# Designing a minibinder for bacterial methylenetetrahydrofolate reductase

Target sequence: MQPQAHDDATVASAPQSESSPVPYTDDTYACPCTHDHEPTLLSFEVMPPRKPSLEAPFWKTVDSLLGVRPDFMSVTYGAGGKDRSNARSTVHRLVADTPIQPIAHLTCVGNSTDEVVSAVYDYLDSGVRTFLALRGDPPAGENSWEPGPGGVGSATELIHLIRTVEKRRCDAHPGEALRSAFKPLTIAVAAFPAGNPAAGTTPAQEVERLLVKQAAGASFAITQLFWDPDVYASFVERARRAGVTLPIVPGILPATDPARLRRVQDLTGIEVPEHILAALSDRSDQEARYAFGAAFGSRLFHDVIDAGAPGVHLYTFNQARPVLDILALVGVGADPDRFPASPSDTRA

Starting binder: MVFSNRKAFREIAEKIEEALEEIVELMEEGEYDPVEREFNVRYMLQFAAQALSRIPEEYREGWEELSRAIDEDDFRRALELVRNLEYPD

The two are predicted to dock like this:
């Protein structure tokens, strides 16, 4: 026997017209905010400050994000050597000065094997226990890419390398083996629910790639951004049928500005739906565009959790407020007295 | 599959130039949100890095100068540099 009233209301609102966009309002999209009894994994992605003048505002942003007690904070690795040095410095400080578990990104593109090995040792020596193993995007205008001689060419090879370094350290040092038993090494990988335009792959091909990454020792996946929760749900369903068992954490980007979204589309190859761009463009007031973006992000957050996501990875672009406002709207957050508040909410 | 390297590099340069024109205009008009400026700098640096990973050695210096100008927030110089890039055949 099925409770028709509960299932019909939920199902009827979710699937019937993905092609007919509805303008978001705060009143229309009131998240039930019932996730306090079902723990939700929360991860933020930040980018290392590029230069010394950006450090103070960056760490202020990190402090604000830490106020909601995320489970992870991932630090991007960057395209050039200076960016990679900044990433190492940022991760070291997170480990040393905060209670957060950083996710250290590592990429194949632009690195020799020696550079990757050096980074892995440095991060493990600092106390990092979680990595995000990425191939990186191929150059523009090409659907394939090969590393130079002696380079690491895939996320799978990177997983094997990280695992090999950890095993060597544990074999050589009983203290490392003990730490590994209490804080097991975890390696995240990327997943691509809409396919990966940079690699020229379909969602089905990306499910097969994720299965290979799982077999190589991946612990969980973080998705590339997407705009339609059904894209995520369909990908997960296909992945489970193919034998993927690892958790798949959806990555969400706030949709607050049409010019930024067009540039994100240029960077990722993931098309922004025209109804989102139109909704933002139709709002001449910046505060109205911001409110739309927060409401849309919170609805997407809610919908992926309803689809069974174990949590959410939020792409911050080093801005705390949009992601914190999404979390407030969905009711995910710490004690309200500890939540980073506007100056008018400060309690002495 | 054969694609013109010139077309691919020109497309990258056009994305960078468009962003630079916007940044220069907004900075001349007054306060430009530092967060949006930094996003656009990273956007441009990502595309410059893509070009640098592929550009033949004899054309590399122009792209390296462009990337450095962007990284140093020297947007007017970067705009001049991007407009004068040379492309492989």
């Amino acid at each position: 026997m099925q409770p028709q009233a509960h299932d019909d209301a939920t199902v009827a609102s979710a699937p019937q017209s993905e092609s007919s966009p509805v303008p978001y309002t705060d009143d229309t999209y009131a998240c039930p905010c019932t996730h306090d009894h079902e723990p939700t994994l929360l991860s933020f992605e930040v980018m290392p400050p590029r230069k010394p003048s950006l450090e103070a505002p960056f760490w202020k942003t990190v402090d604000s994000l830490l106020g909601v007690r995320p489970d992870f904070m991932s630090v991007t690795y960057g395209a050039g050597g200076k960016d990679r040095s900044n990433a190492r410095s940022t991760v070291h400080r997170l480990v040393a000065d905060t209670p957060i578990q950083p996710i250290a990104h590592l990429t194949c593109v632009g690195n020799s094997t020696d550079e990757v090995v050096s980074a892995v040792y440095d991060y493990l020596d600092s106390g990092v226990r979680t990595f995000l193993a990425l191939r990186g995007d191929p150059p523009a205008g090409e659907n394939s890419w090969e590393p130079g001689p002696g380079g690491v060419g895939s996320a799978t090879e990177l997983i094997h390398l990280i695992r090999t370094v950890e095993k060597r350290r544990c074999d050589a040092h009983p203290g490392e083996a003990l730490r590994s038993a209490f804080k097991p090494l975890t390696i995240a990988v990327a997943a691509f629910p809409a396919g990966n335009p940079a690699a020229g792959t379909t969602p089905a091909q990306e499910v097969e790639r994720l299965l290979v990454k799982q077999a190589a020792g991946a612990s969980f996946a973080i998705t590339q951004l997407f705009w339609d929760p059904d894209v995520y749900a369909s990908f997960v369903e296909r992945a489970r049928r193919a034998g993927v068992t690892l958790p798949i954490v959806p990555g969400i980007l706030p949709a607050t500005d049409p010019a930024r979204l067009r540039r994100v589309q240029d960077l990722t190859g993931i098309e922004v739906p025209e109804h989102i761009l139109a909704a933002l463009s139709d709002r001449s007031d910046q505060e109205a565009r911001y409110a739309f973006g927060a409401a849309f992000g919170s609805r997407l957050f809610h919908d992926v959790i309803d689809a069974g996501a174990p949590g959410v990875h939020l792409y911050t672009f080093n801005q705390a407020r949009p992601v914190l406002d999404i979390l407030a709207l969905v009711g995910v957050g710490a004690d309200p007295d500890r939540f980073p508040a506007s100056p008018s909410d400060t309690r002495a | 599959m054969v694609f013109s390297n010139r077309k691919a590099f020109r497309e990258i340069a056009e994305k960078i130039e468009e962003a630079l024109e916007e940044i220069v205009e907004l900075m001349e008009e007054g306060e430009y949100d530092p967060v949006e400026r930094e996003f656009n700098v990273r956007y441009m640096l990502q595309f410059a890095a893509q070009a640098l990973s592929r550009i033949p050695e004899e054309y590399r210096e122009g792209w390296e100068e462009l990337s450095r100008a962007i990284d140093e927030d020297d947007f007017r110089r970067a705009l001049e540099l991007v407009r004068n890039l040379e492309y492989p055949d």

All structures and outcomes here are computed predictions, not experimental measurements.

## Step 1: Glu38Gln and Ser53Pro

Q: Is this variant predicted to gain or lose affinity compared with the starting binder?

A: It loses much of its predicted affinity, and no reliable bound arrangement emerges. Both positions lie in the binder's second helix. Glu38 forms a salt bridge with target Arg50 and touches target Leu54, while Ser53 only grazes target Pro139. Glutamine removes the charge and proline tends to disrupt helices, so either could be responsible.

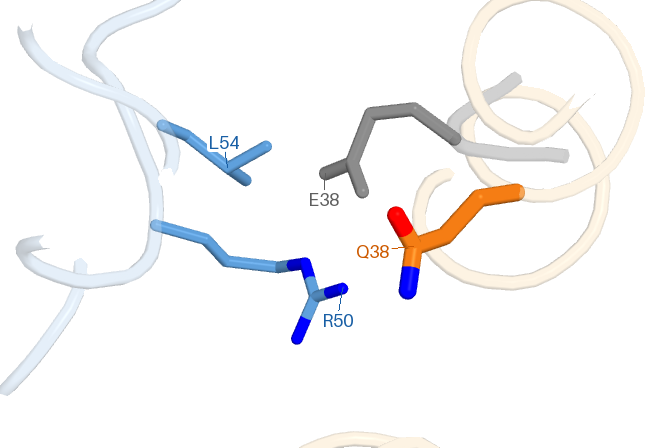
Glu38Gln overlaid on the earlier pose near target Arg50 and Leu54, with the old side chain gray, the new one orange and target residues blue. Each close-up shows one of several predicted models, with close polar atoms joined by dashes; the text follows the consensus of the predictions, so the two can differ.

## Step 2: Val35Ala and Glu38Met

Q: Is predicted binding enhanced by these substitutions?

A: No, it is greatly diminished, again without a credible placement. Alanine shortens the second-helix side chain that rests against target Gln319, and methionine cannot form a salt bridge with target Arg50. The loss of Glu38's charge is a suspect shared with step 1, though neither step isolates it.

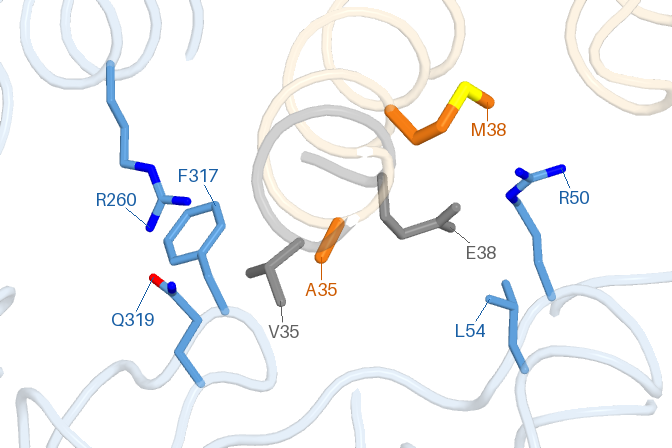
Glu38Met and Val35Ala overlaid on the earlier pose, with target Arg50, Leu54 and Gln319.

## Step 3: Tyr43Asn and Phe47Leu

Q: Is this variant expected to hold the target as well as before?

A: No, its predicted hold is far weaker, and its position is uncertain. The original rings sit a turn apart on the second helix, both against target Asp266 and Leu267. Tyr43 also touches target Arg263 and hydrogen-bonds to Asp266. Smaller side chains probably cover this helical patch poorly.

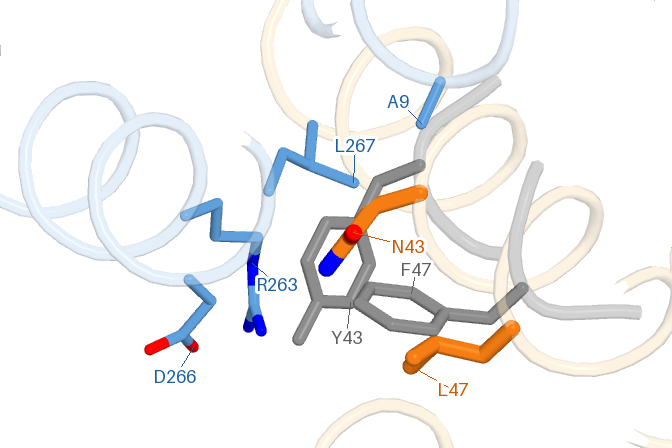
Tyr43Asn and Phe47Leu with target Arg263, Asp266 and Leu267.

## Step 4: Ala19Asp and Glu36Asp

Q: Does modelled affinity rise or fall with this pair?

A: It falls. In the first helix, Asp19 turns a glancing contact with target Arg263 into a salt bridge. In the second, the shorter Asp36 loses Glu36's salt bridge with target Arg260 and only brushes target Gln319. Reach may matter as much as charge at position 36, but the two effects are not separated.

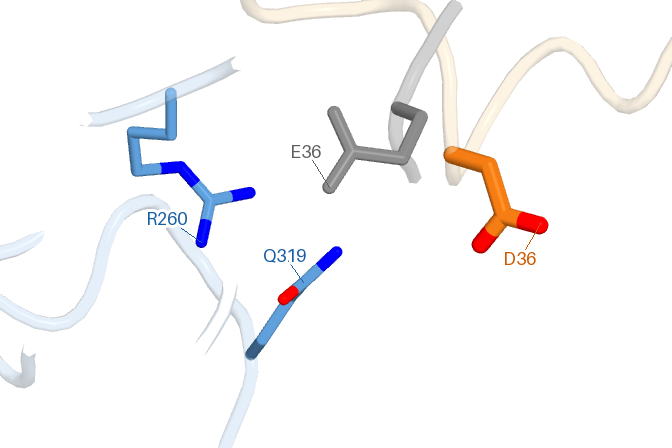
Glu36Asp with target Arg260 and Gln319.

## Step 5: Phe3Leu, Ser4Glu and Gln46Tyr

Q: Do these substitutions enhance predicted binding?

A: Yes, it is enhanced, and this variant becomes the working design. On the second helix, Tyr46 keeps Gln46's contact with target Leu267, and its ring may suit that nonpolar partner better. Binder Gln50 gains a hydrogen bond to the backbone of target Ala140. Neither Leu3 nor Glu4, in the binder's N-terminal loop, makes a lasting contact here. No single substitution can take the credit.

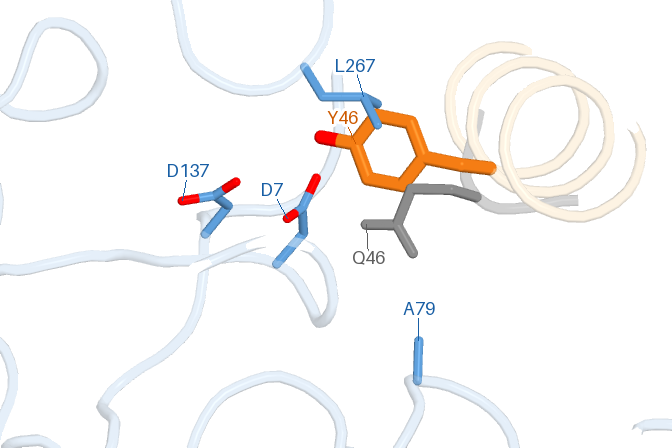
Gln46Tyr with target Asp137 and Leu267.

## Step 6: Glu36Val, Val41Thr and Asp73Tyr

Q: In the model, does this variant grip the target as well as the working design?

A: No, its predicted grip is weaker. Val36 gives up Glu36's contacts with target Gln319, and Thr41, also on the second helix, loosens the contact with target Arg50. In a binder loop, Tyr73 trades salt bridges with target Arg50 and Lys51 for a hydrogen bond to Arg50. The binder moves, bringing its Arg42 near the like-charged Arg50. Poorer charge matching is a plausible cause.

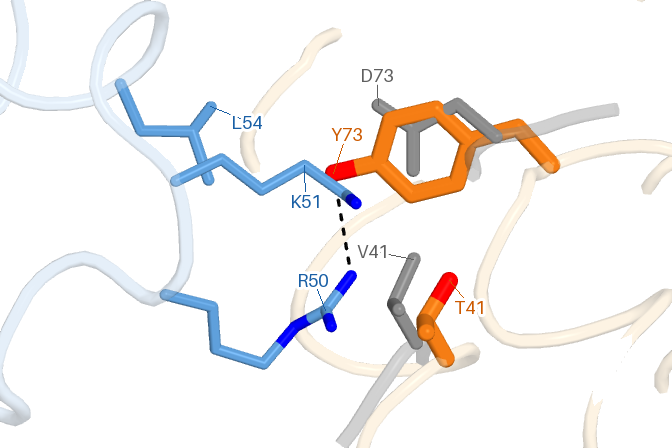
Asp73Tyr and Val41Thr with target Arg50, Lys51 and Leu54.

## Step 7: Glu38Lys and Asn40Ser

Q: Is affinity predicted to be gained or lost with these second-helix substitutions?

A: It is lost by a wide predicted margin, and no dependable complex forms. Asn40 only skims target Arg263 in the working design, whereas Lys38 replaces a salt bridge to target Arg50 with likely repulsion. All three variants lacking Glu38 fare very badly, which suggests its charge matters, although each carries another substitution.

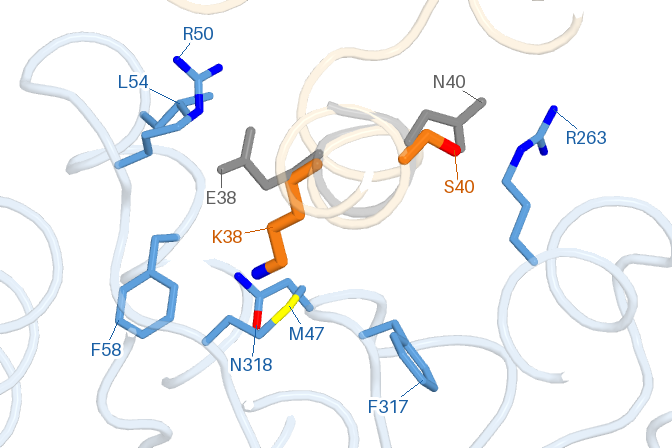
Glu38Lys and Asn40Ser overlaid on the earlier pose, with target Arg50, Leu54 and Arg263.

## Step 8: Phe47His, Arg54Tyr and Asp73Ala

Q: Does this combination enhance computed binding?

A: No, it is sharply diminished. His47 hydrogen-bonds to target Asp266 but loses phenylalanine's contact with target Leu267. Further along the second helix, Tyr54 meets target Pro139 instead of Ala140 and Gly141. Ala73 forfeits both salt bridges, and the repositioned binder loses the contacts of its Val41 and of Asp71's backbone with target Arg50. Weakening two separate patches probably outweighs the new polar contacts.

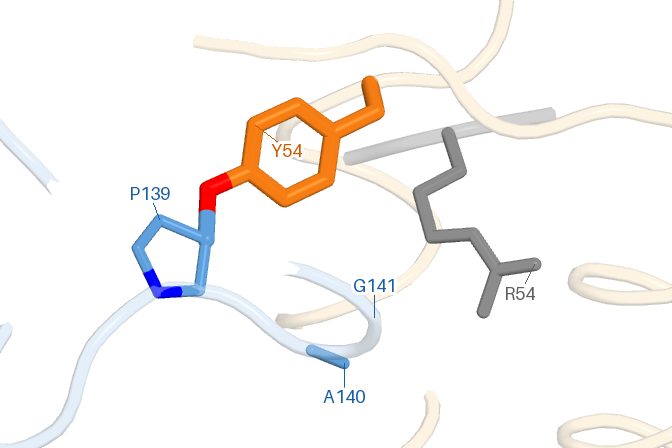
Arg54Tyr with target Pro139, Ala140 and Gly141.

## Step 9: Val35Ile

Q: Is this variant predicted to hold on as well as the working design?

A: Yes, about as well, and the working design stays unchanged. The binder settles differently, with Ile35 against target Asn318, whereas Val35 touches target Pro57 in the working design. The position seems to tolerate a slightly larger branched side chain, exchanging one contact for another.

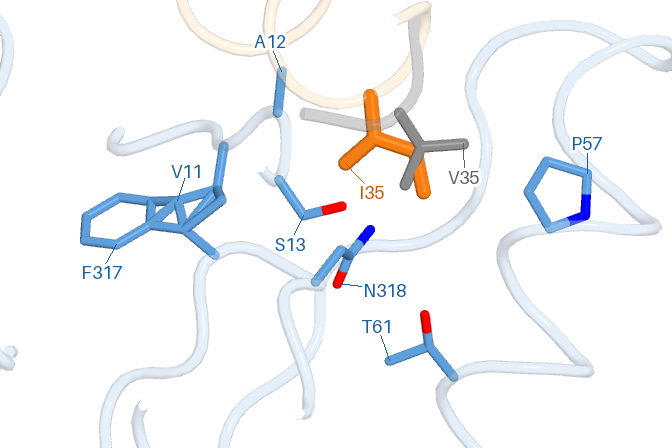
Val35Ile with target Pro57 and Asn318.

## Step 10: Val35Ile and Arg42Gln

Q: Does this pair gain or lose predicted affinity?

A: It gains predicted affinity and becomes the working design. Ile35 now lies against target Gln319. Since Val35Ile alone changes little, the gain points to Arg42Gln, at least alongside Ile35. Yet Gln42 only grazes target Met47 and Arg50, whereas Arg42 presses against Met47 and hydrogen-bonds to the backbone of target Pro48. Removing a positive charge near Arg50 may more than repay those losses.

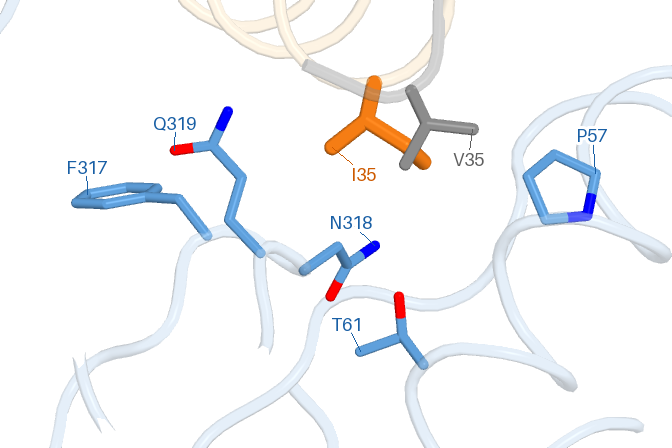
Val35Ile with target Pro57, Asn318 and Gln319.

## Step 11: Gln50Ser

Q: Is modelled binding enhanced by this substitution?

A: No, it is essentially unaltered, and the working design keeps Gln50. The shorter serine, on the second helix, loses the hydrogen bond to the backbone of target Ala140, and the binder shifts. That bond appears dispensable, perhaps because water can satisfy the same groups.

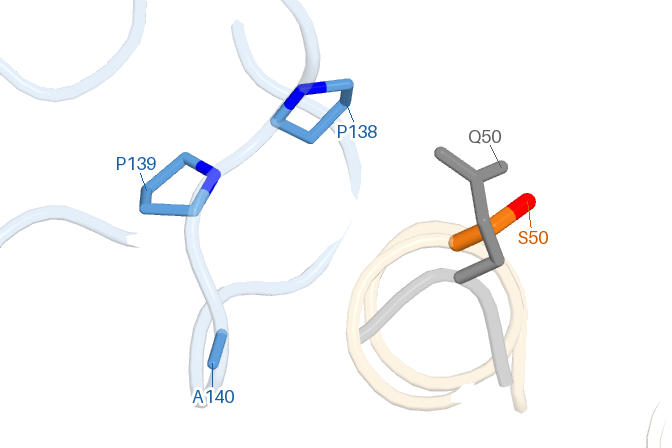
Gln50Ser with target Pro138, Pro139 and Ala140.

## Step 12: Ala19Ser and Tyr46Met

Q: Is the target expected to be held as firmly with these substitutions?

A: No, the predicted hold is much weaker. Ser19, like alanine, hardly reaches target Arg263. Met46 still touches target Leu267 and meets the target's first three residues, but it cannot make the hydrogen bond that Tyr46 forms with target Asp137 in the working design. Binder Lys15 also loses some contact with target Asp266. Losing the tyrosine is the likelier cause, though it is not tested alone.

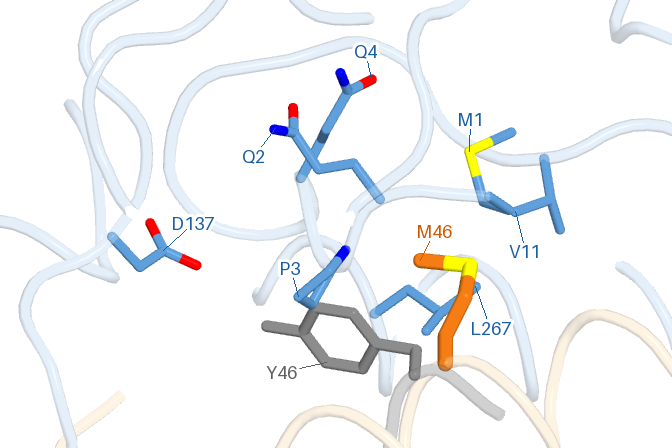
Tyr46Met with target Met1, Gln2, Pro3, Asp137 and Leu267.

## Step 13: Phe47Leu

Q: Does predicted affinity go up or down with this substitution alone?

A: It goes down. Phe47 covers target Asp266 and Leu267, while leucine makes only faint contact with Leu267. The binder moves, and its Gln50 and Arg54 lose hydrogen bonds to target Ala140. Being nonpolar is apparently not enough here, and the size and shape of the ring seem to count. This may explain part of the loss in step 3.

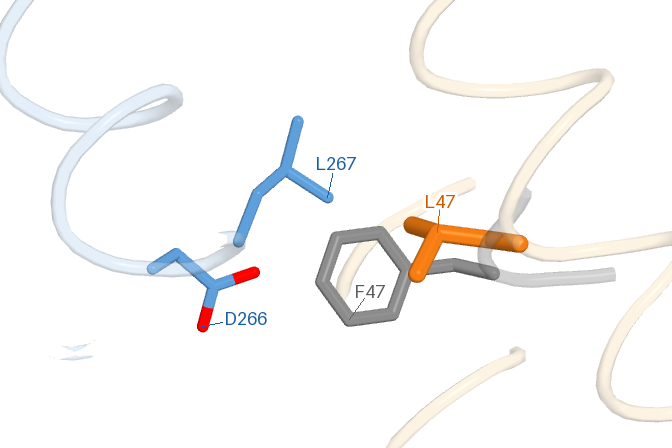
Phe47Leu with target Asp266 and Leu267.

## Step 14: Lys7Phe

Q: Does this substitution enhance predicted binding?

A: Yes, it is enhanced, giving a new working design. Lys7, in the N-terminal loop, has no consistent partner, whereas Phe7 rests against target Asp266. In the altered arrangement, binder Met1 reaches target Leu225 and Leu253, and its backbone hydrogen-bonds to target Glu45. The ring may help seat the whole loop, outweighing the loss of hydrogen bonds from binder Gln50 and Arg54 to target Ala140.

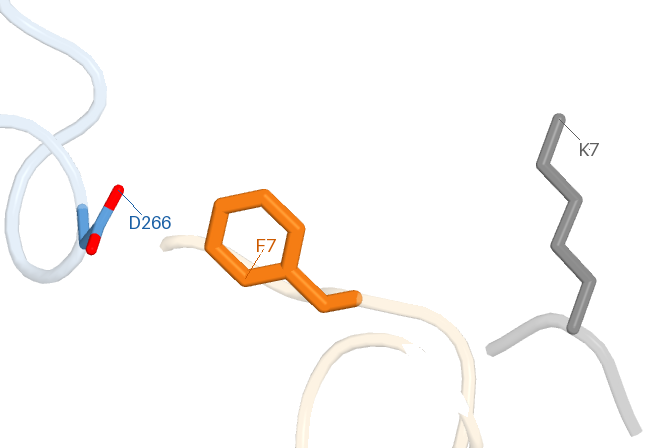
Lys7Phe with target Asp266, the old binder overlaid on the new pose.

## Step 15: Glu4Ile, Phe47Ala and Asp71Trp

Q: Is this variant predicted to hold the target as well as before?

A: No, it is predicted to hold less well. Ile4 keeps a backbone hydrogen bond with target Leu267 but loses Glu4's contacts with target Gly136 and Asp137. Ala47 no longer reaches the target. On the third helix, Trp71 touches target Arg50 and Lys82 without aspartate's salt bridges to them. The binder shifts, and its Asn5 loses hydrogen bonds to target Asp266 and Leu267. Any of the three substitutions could contribute.

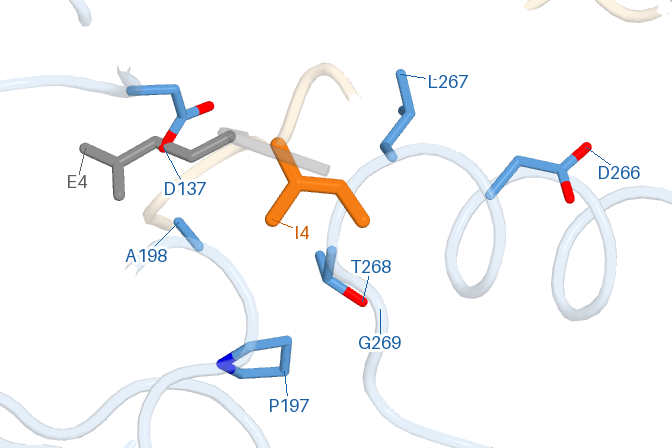
Glu4Ile with target Gly136's neighbor Asp137, and target Asp266 and Leu267.

## Step 16: Met1Phe

Q: Is modelled affinity gained or lost at the binder's first residue with this substitution?

A: Modelled affinity is lost. Phe1 keeps the backbone hydrogen bond to target Glu45 and touches target Val264, Thr268, Tyr315 and Phe317, but it misses Leu225 and Leu253. Binder Glu36 also loses its bonds to target Arg260 and Gln319. Flexible methionine probably follows this pocket's shape better than a rigid ring.

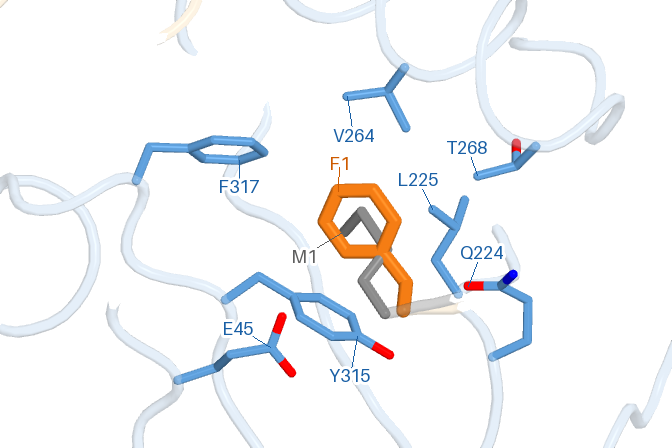
Met1Phe with target Glu45, Leu225, Val264, Tyr315 and Phe317.

## The final design

The best design is that of step 14, carrying Phe3Leu, Ser4Glu, Lys7Phe, Val35Ile, Arg42Gln and Gln46Tyr. It is predicted to bind far better than the starting binder, with a confidently modelled interface.

Final sequence: MVLENRFAFREIAEKIEEALEEIVELMEEGEYDPIEREFNVQYMLYFAAQALSRIPEEYREGWEELSRAIDEDDFRRALELVRNLEYPD

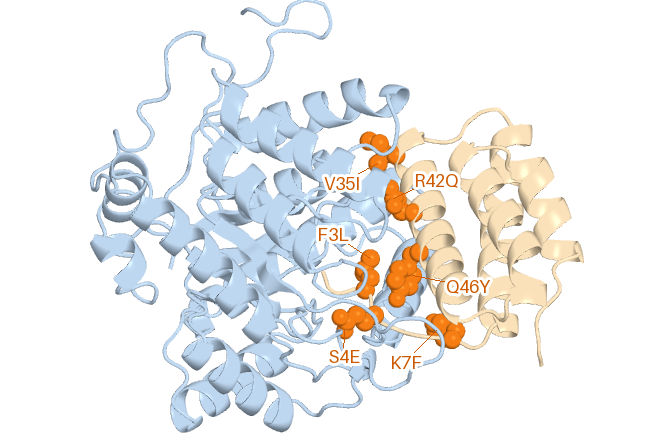
The whole final complex, with the target pale blue, the binder pale orange and side chains that differ from the start as orange spheres.

## What this target wants

The predictions favor aromatic side chains along the target helix bearing Arg263, Asp266 and Leu267: binder Phe7, Tyr43, Tyr46 and Phe47, joined by the untested Phe39. They also favor methionine at binder position 1, reaching target Leu225 and Leu253, with the following loop hydrogen-bonded to the target's backbone.

Around this core, the favored design meets basic target residues with acids. Binder Glu38, Asp71 and Asp73 gather at target Arg50, Lys51 and Lys82, while binder Glu22 and Glu36 pair with target Arg263 and Arg260, respectively. Evidence for the acids comes from modelled contacts and combined substitutions. Neutral glutamine is preferred to arginine at binder position 42, while positions 35 and 50 tolerate modest changes.

The predictions argue against removing or reversing the negative charges around target Arg50, shortening binder Glu36, shrinking the binder's rings beside target Leu267, and putting phenylalanine in place of binder Met1.